# Reshaping a nanobody against a PilZ domain

The target is a PilZ domain-containing protein from Massilia.

Target sequence: MTVEQRNSLRRVIKTKALLALDGRGTDSGRTTDVGMDGLGINFPDPVDAGRPGYVRFTVLMEGQPSVVTARVKTQYCIFSQGEFKVGLQFMDLDQSASVVISRYLR

The binder is a nanobody (VHH), numbered sequentially along its chain rather than by an antibody scheme.

Starting sequence: EVQLQASGGGLVQAGGSLRLSCAASRSISTMLKLGWYRQAPGKQRELVASITRSGSLRYPDSVKGRFAISRDNAENTVYLQMNSLKPEDTAVYYCNTLDPELRDFWGQGTQVTVSS

Predicted starting complex, target first:
Amino acid sequence: MTVEQRNSLRRVIKTKALLALDGRGTDSGRTTDVGMDGLGINFPDPVDAGRPGYVRFTVLMEGQPSVVTARVKTQYCIFSQGEFKVGLQFMDLDQSASVVISRYLR
Amino acid sequence: EVQLQASGGGLVQAGGSLRLSCAASRSISTMLKLGWYRQAPGKQRELVASITRSGSLRYPDSVKGRFAISRDNAENTVYLQMNSLKPEDTAVYYCNTLDPELRDFWGQGTQVTVSS
Repeated sequence: MTVEQRNSLRRVIKTKALLALDGRGTDSGRTTDVGMDGLGINFPDPVDAGRPGYVRFTVLMEGQPSVVTARVKTQYCIFSQGEFKVGLQFMDLDQSASVVISRYLR
Repeated sequence: EVQLQASGGGLVQAGGSLRLSCAASRSISTMLKLGWYRQAPGKQRELVASITRSGSLRYPDSVKGRFAISRDNAENTVYLQMNSLKPEDTAVYYCNTLDPELRDFWGQGTQVTVSS
């Protein structure tokens, strides 16, 4: 598995998340998938691309919840099936968040 | 709960300078992000400057090189130094904090008016 393949690896994750985009306040949404490079989230409202912010979501592994808070930037926003799928790029993961996500992807 | 008190606005001639202050009722050292936003009549609120807990700075192109955000953690105060002011900088300026649980707190704003 190459570094590019590891960075593109995505796993389904369906949980509630908080998204605090600069200037927009904090909204909740539902995650769709996660990888080492980012997170997919569904929202009822659109967001513009290139907007920085923070996301907070829970990763459940073997019955143990771990909360991840990460700095993000919006990459895309696609209308599909009555809602908006927003792609978030992780800007800098701290070590604890990186370990949690890496373990979840195995 | 965080209360934010913005001050330092006023009337200034184009080319002039102002320094805005935002006093916080609680420690700002643990906040994830501190920011200044502005809203002119009939326009959407926009980012003017932000600083993260790690010190990462962000400015839109319209103010880059003219405005500087800073903080004094000991005084729980956020500043916005505004230089080379233009009439298009006229707006109400708001300070904002984001805490570790992603709760937003906003100040009431202070008016800045730049005459030509």

The site on the target comprises strand residues L18 to L21, T26, P52, Y54 to R56, T69 and R71, and the loop from D22 to G25. All structures here are computed, and the effect of each change is inferred from those models rather than measured. Each design is made from the best so far, called the parent, and compared with it.

## D104N

The binder's D104, in CDR3, only grazes target G25 and T26. Is predicted binding enhanced by D104N?

Yes, it is enhanced, and this design becomes the parent. N104 forms a hydrogen bond to target T26. Asparagine is about the size of aspartate but is neutral and can donate hydrogen bonds, which probably suits this uncharged spot.

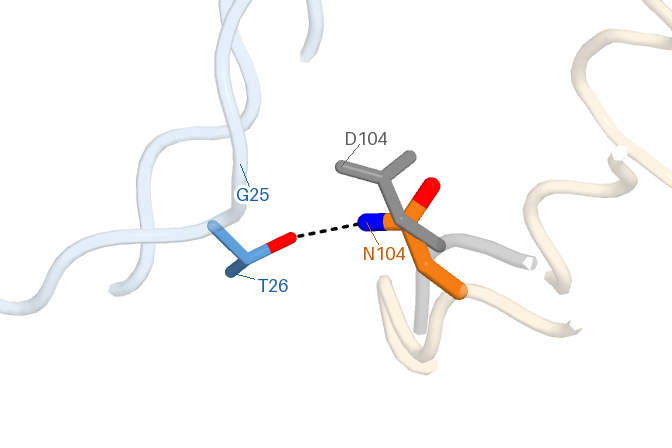
D104N beside target G25 and T26, with the old side chain gray, the new one orange and the target's residues blue. Each close-up shows one of several predicted models, with close polar atoms joined by dashes; some don't hold up in repeat predictions, and the text doesn't count them.

## T52Y and R58W

In the binder's CDR2, T52 brushes target Y54 and R71, while R58 makes a salt bridge with target D22. What are T52Y and R58W likely to do to binding?

They are predicted to diminish it, so the parent stays. Y52 hydrogen-bonds to target D22 and rests against Y54 and R71, and binder K33 gains packing on D22, but W58 finds no lasting contact. The added bulk or the lost salt bridge could be responsible.

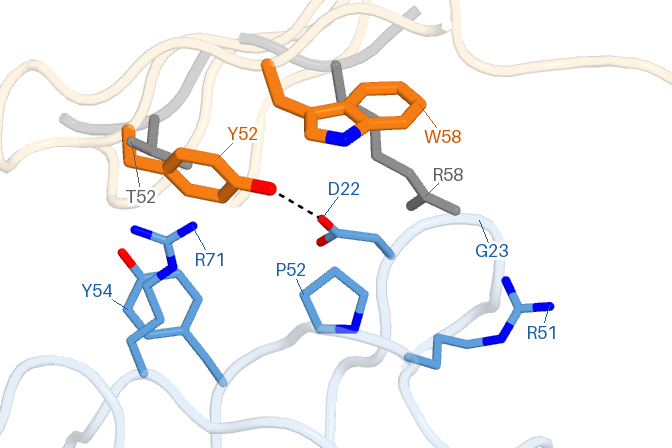
T52Y and R58W, with target D22, P52, Y54 and R71.

## K33H and T52K

The binder's K33, in CDR1, forms a salt bridge with target D22, and its T52 lies at the edge of target Y54 and R71. Could K33H with T52K give a tighter predicted hold?

No, the modelled hold is far looser, and the pair is dropped. The binder can no longer be placed reliably. Histidine is shorter than lysine and mostly neutral, so it may fail to pair with D22, while K52 could bring a positive charge near R71.

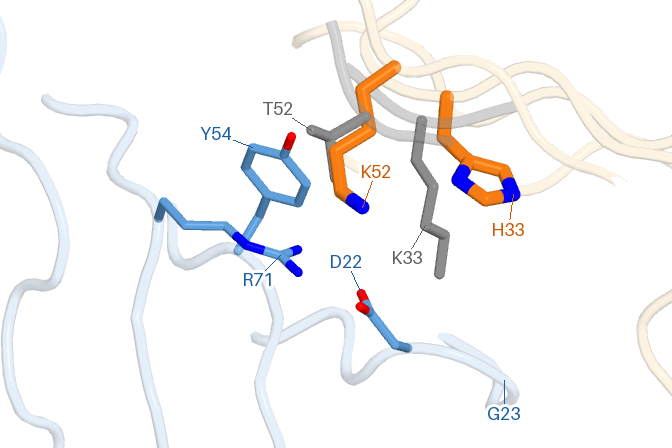
K33H and T52K, with target D22, Y54 and R71.

## K33R and S56E

Binder K33 pairs with target D22, whereas binder S56, in CDR2, has no consistent contact. Do K33R and S56E make the modelled association less stable?

No, it is predicted to be far more stable, and both changes enter the parent. R33 keeps the salt bridge and also packs against D22, though it comes close to the like charge of target R71. E56 forms a salt bridge with that same R71. The two may cooperate, with the glutamate offsetting repulsion between the arginines, but neither is tested alone.

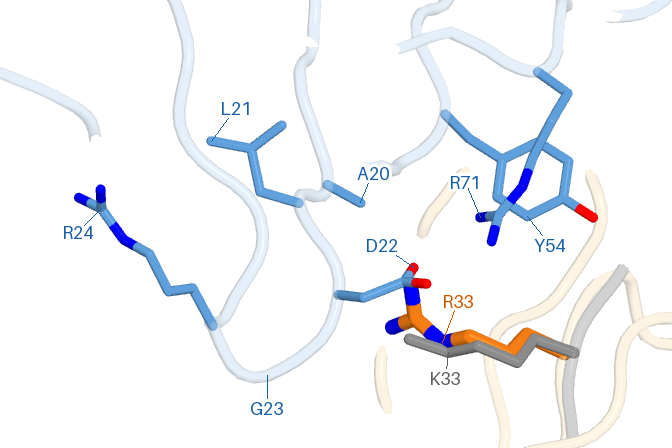
K33R, with target A20, D22, Y54 and R71.

## R33M and T52V

Binder R33 lies against target D22 in a salt bridge, near R71, and binder T52 skims target Y54 and R71. Do R33M and T52V give better predicted affinity than the parent has?

No, predicted affinity is poorer, and neither is kept. M33 hardly reaches D22, while V52 makes the same faint contacts as threonine. The lost charge pair is the likelier cause, although valine also removes a hydroxyl.

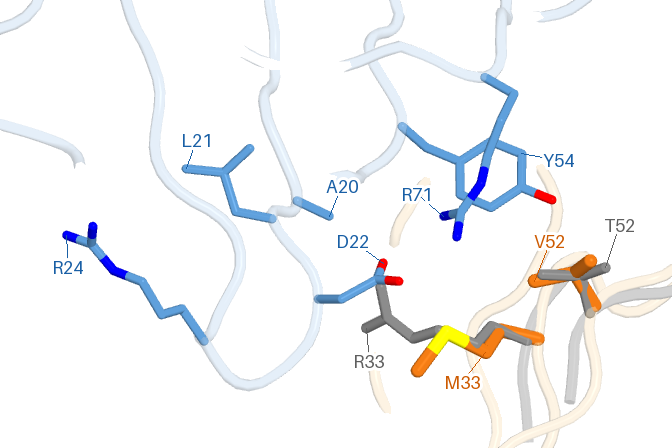
R33M and T52V, with target D22, Y54 and R71.

## L32V

The binder's L32, in CDR1, rests on target Y54 and hydrogen-bonds to it through the backbone. Does L32V impair predicted binding?

Yes, severely, so leucine stays. V32 keeps both interactions, so the contacts do not explain the loss. The shorter side chain, branched next to the backbone, may fit the ring less well or alter the loop's shape.

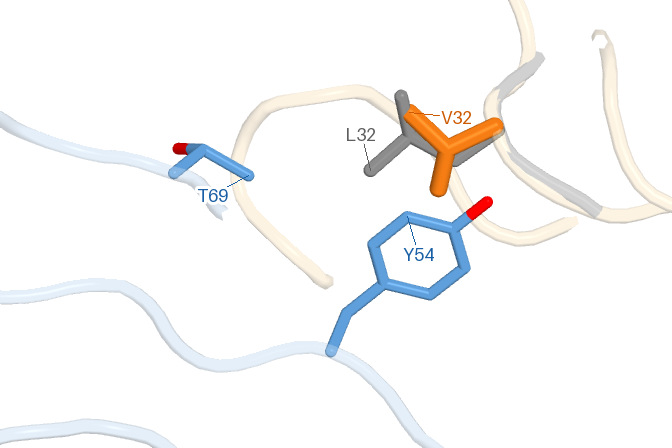
L32V, with target Y54 and T69.

## M31L and R58G

Binder M31, in CDR1, has no regular contact with the target. In the current parent, binder R58 lies against target D22 and P52, close to the positive charge of target R51. Is predicted binding enhanced by M31L with R58G?

Yes, it is enhanced, and this is the new parent. Neither new residue touches the target steadily, but the binder's framework residue L47 now packs against D22. Removing the arginine may relieve repulsion and make room, though M31L could contribute too.

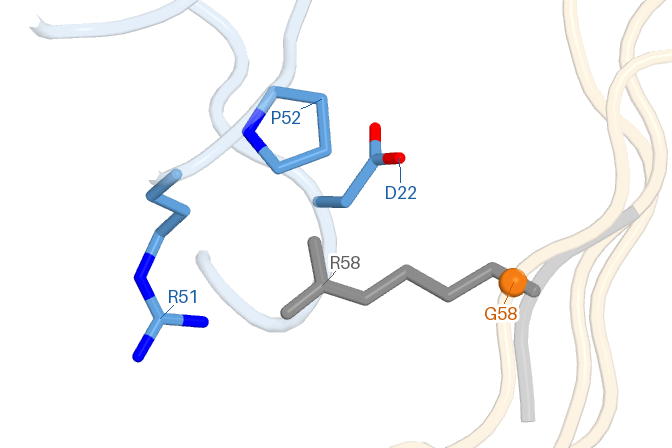
R58G, with target D22, R51 and P52.

## S50I and N104Y

Binder S50, in CDR2, lightly touches target D22, and binder N104 hydrogen-bonds to target T26. What are S50I and N104Y likely to do to binding?

They are expected to diminish it greatly, and the parent stands. I50 presses against D22. Y104 trades the T26 bond for one to the backbone of target R24 and settles on target A20, which binder L102 stops packing against. The ring may displace that leucine, and isoleucine may be a poor neighbour for a carboxylate.

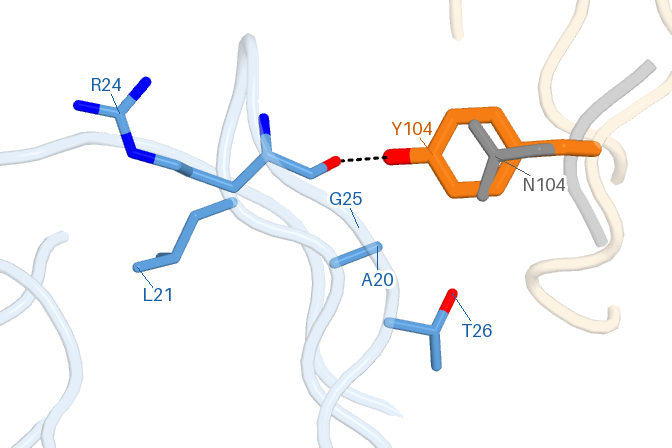
N104Y, with target A20, R24, G25 and T26.

## P100E

The binder's P100, in CDR3, makes a backbone hydrogen bond to target R56. Could P100E give a tighter predicted hold?

No, the modelled hold stays similar, and proline is retained. E100 keeps the backbone bond without forming a salt bridge, and binder framework residue Y37 gains a hydrogen bond to the backbone of target G23. Position 100 seems to work through its main chain.

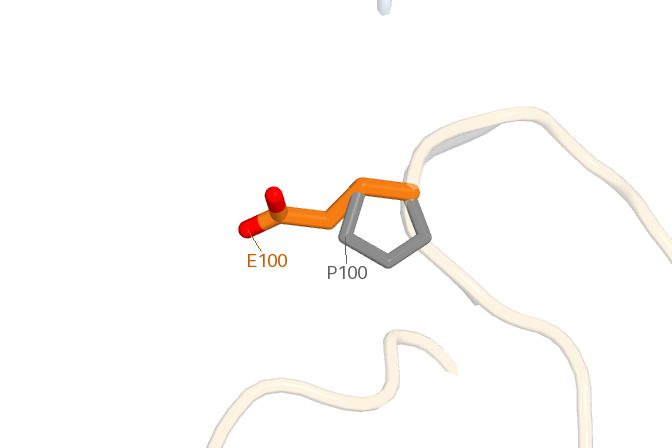
P100E, with no target residue near enough to be drawn.

## R53K and E56Y

Binder R53, in CDR2, makes no lasting contact, while binder E56 has its salt bridge with target R71. Do R53K and E56Y make the modelled association less stable?

Yes, predicted stability falls, so the parent is unchanged. K53 also stays out of contact, and Y56 only brushes R71. Since R53K is conservative, the missing salt bridge is the more plausible explanation.

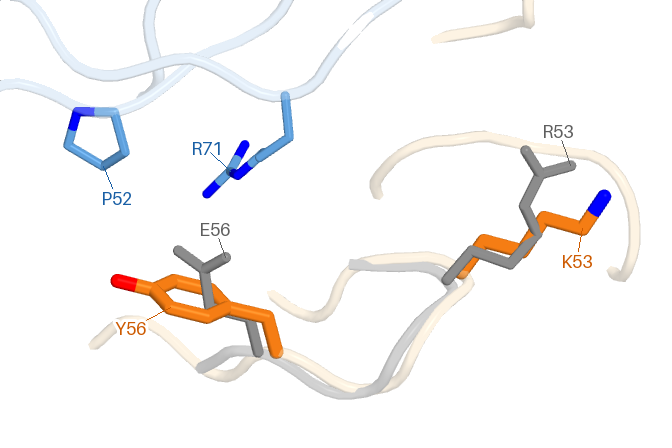
R53K and E56Y, with target P52 and R71.

## L102Q

The binder's L102, in CDR3, nestles among target L18, A20, Y54, V55 and R56, with a backbone hydrogen bond to T26. Does L102Q give better predicted affinity than the parent has?

No, predicted affinity is far poorer, and the change is discarded. The model finds no dependable binding position. A polar amide is probably ill suited to this largely hydrophobic patch.

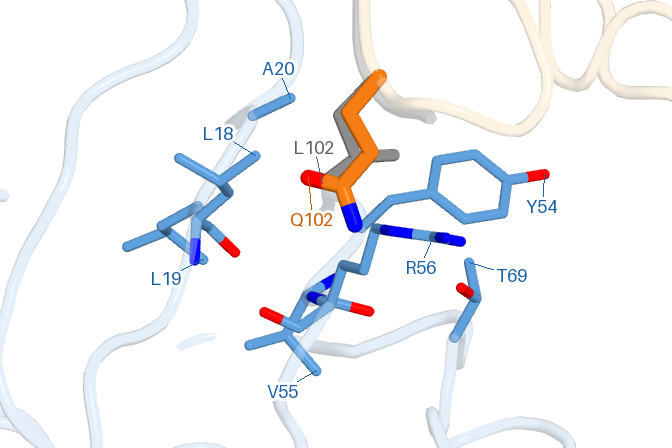
L102Q laid onto the parent's pose, with target L18, A20, Y54 and R56.

## L32F and L98S

Binder L32 packs against and hydrogen-bonds to target Y54, and binder L98, in CDR3, covers target A20 and Y54. Do L32F and L98S impair predicted binding?

Yes, heavily, and both leucines remain. No trustworthy arrangement of the complex emerges. Phenylalanine may crowd Y54, serine may leave hydrophobic surface uncovered, or both.

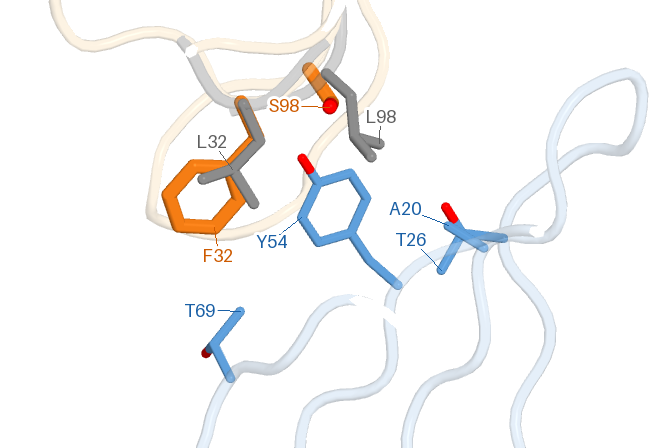
L32F and L98S laid onto the parent's pose, with target A20 and Y54.

## E56W and L102R

Binder E56 pairs with target R71, and binder L102 fills the patch around target L18, A20 and Y54. Is predicted binding enhanced by E56W with L102R?

No, it is greatly diminished, and the parent holds its place. The binder's position is again uncertain. Tryptophan cannot make the salt bridge, and arginine would put a charge on a hydrophobic patch beside target R56, so either could be costly.

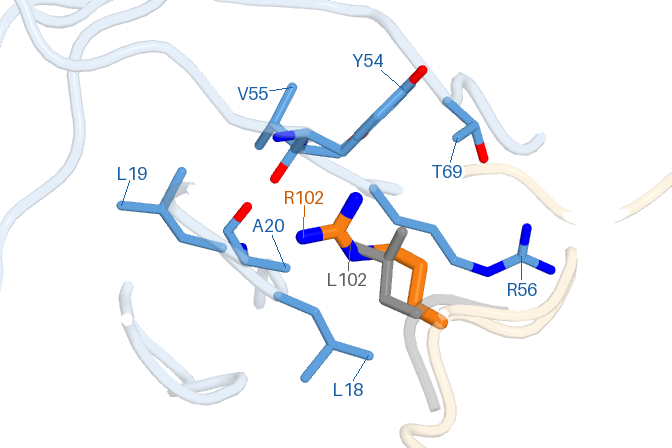
L102R laid onto the parent's pose, with target L18, A20, Y54 and R56.

## T52S and N104M

Binder T52 has only glancing contact with target Y54 and R71, while binder N104 hydrogen-bonds to target T26. What are T52S and N104M likely to do to binding?

They are predicted to diminish it sharply, so neither is carried forward. S52 touches the target much as threonine does. M104 lies on target G25 without the T26 bond, which suggests that the longer, nonpolar side chain is the main problem.

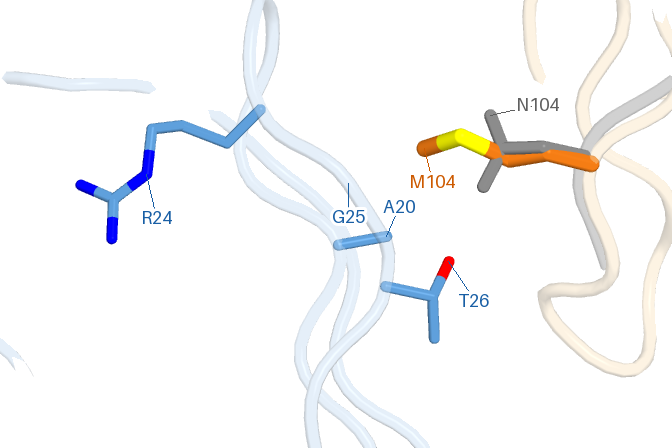
N104M, with target R24, G25 and T26.

## L102V

Binder L102 spans target L18, A20, Y54, V55 and R56, and its backbone bonds to T26. Could L102V give a tighter predicted hold?

No, the computed hold is far looser, and leucine is kept. V102 retains the backbone bond and still meets A20 and R56, but no longer packs against L18, Y54 or V55. Being hydrophobic is apparently not enough without leucine's reach.

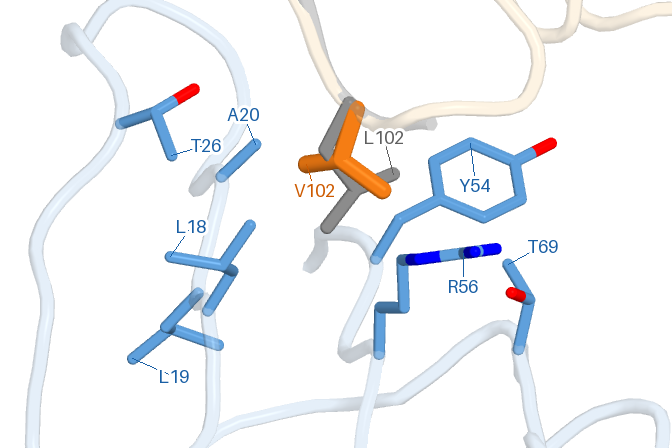
L102V, with target L18, A20, T26, Y54 and R56.

## N104W

Binder N104 makes its hydrogen bond to target T26. Does N104W make the modelled association less stable?

Yes, it is predicted to be much less stable, and asparagine stays. W104 still bonds to T26 and adds packing on target A20 and G25. Elsewhere, however, binder R33 loses a hydrogen bond to the backbone of A20, and binder Y37 and L47 come off target G23 and D22, respectively. The large ring probably pushes the binder out of position.

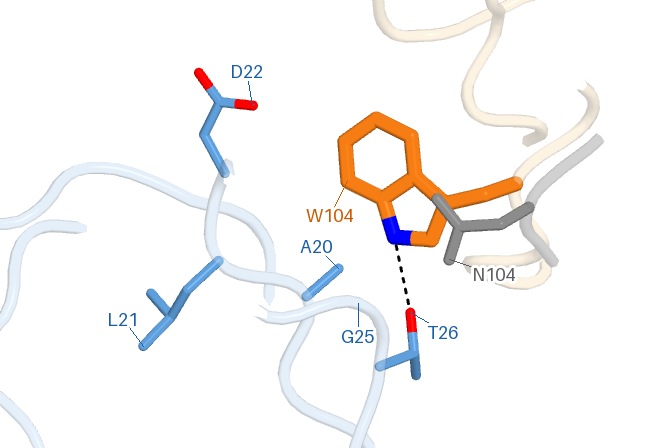
N104W, with target A20, D22, G25 and T26.

## L98I and N104I

Binder L98 sits on target A20 and Y54, and binder N104 bonds to target T26. Do L98I and N104I give better predicted affinity than the parent has?

No, predicted affinity is far poorer, and the pair is set aside. I98 scarcely reaches A20 and Y54, and I104 rests on target G25 without the T26 bond. Binder R33 also loses its bond to A20, and binder L47 its packing on target D22. Isoleucine's branching may fit poorly at either position.

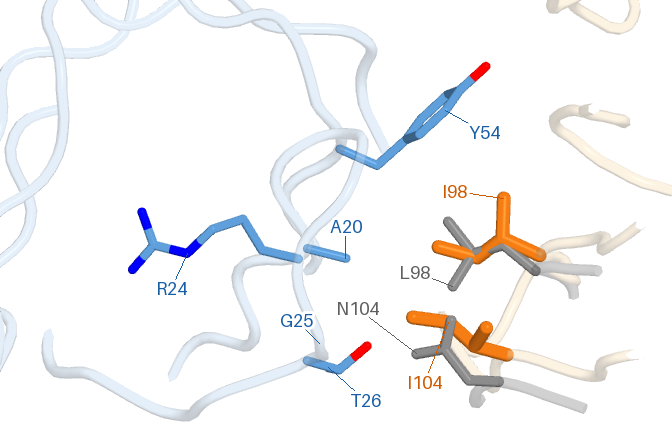
L98I and N104I, with target A20, G25, T26 and Y54.

## L32S and S50H

Binder L32 lies on target Y54 and bonds to it through the backbone, while binder S50 just reaches target D22. Do L32S and S50H impair predicted binding?

Yes, greatly, and the parent stays. S32 keeps both kinds of contact with Y54, though it offers little hydrophobic surface. H50 packs against D22 while binder L47 loses that contact, which hints at crowding. Either change could account for the loss.

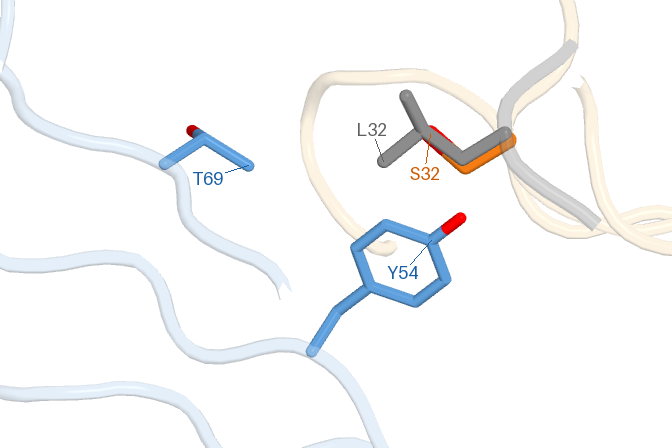
L32S, with target Y54 and T69.

## The resulting design

The best design carries M31L, K33R, S56E, R58G and D104N. It is predicted to bind far better than the starting nanobody, and its interface is modelled with confidence.

Final sequence: EVQLQASGGGLVQAGGSLRLSCAASRSISTLLRLGWYRQAPGKQRELVASITRSGELGYPDSVKGRFAISRDNAENTVYLQMNSLKPEDTAVYYCNTLDPELRNFWGQGTQVTVSS

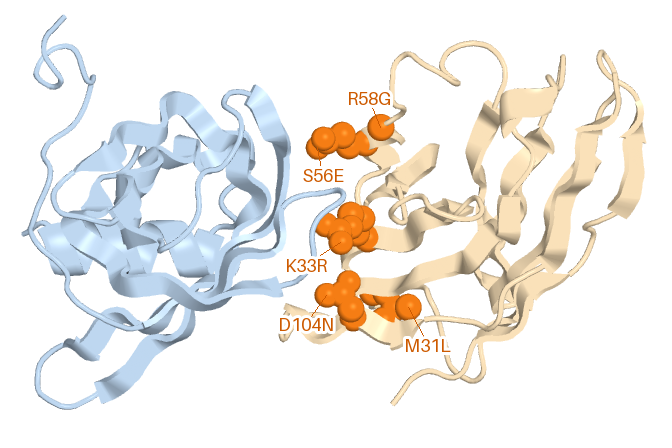
The whole final complex, with the target pale blue, the binder pale orange and the side chains that differ from the start as orange spheres.

## What does this target want from a binder?

The predictions favor leucines at binder positions 32, 98 and 102, over the hydrophobic surface around target A20 and Y54. Shape appears to matter, since even valine is costly at 32 or 102. The evidence for 98 comes only from paired changes.

They also favor complementary charges, with binder R33 against target D22 and binder E56 against target R71. At binder 104 they prefer a small, neutral, polar side chain that bonds to target T26. Binder framework residues Y37 and L47 rest on the target's loop at D22 and G23, while position 100 bonds through its backbone to target R56 and tolerates glutamate. Glycine at binder 58 is favored together with leucine at 31.

The predictions argue against polar, charged or shorter side chains at binder 102, bulky or hydrophobic ones at 104, and giving up either salt bridge. Larger residues at binder 50 and 52 look unpromising too, though they are tested only alongside other changes. An added contact is no guarantee of better predicted binding, particularly when it displaces others.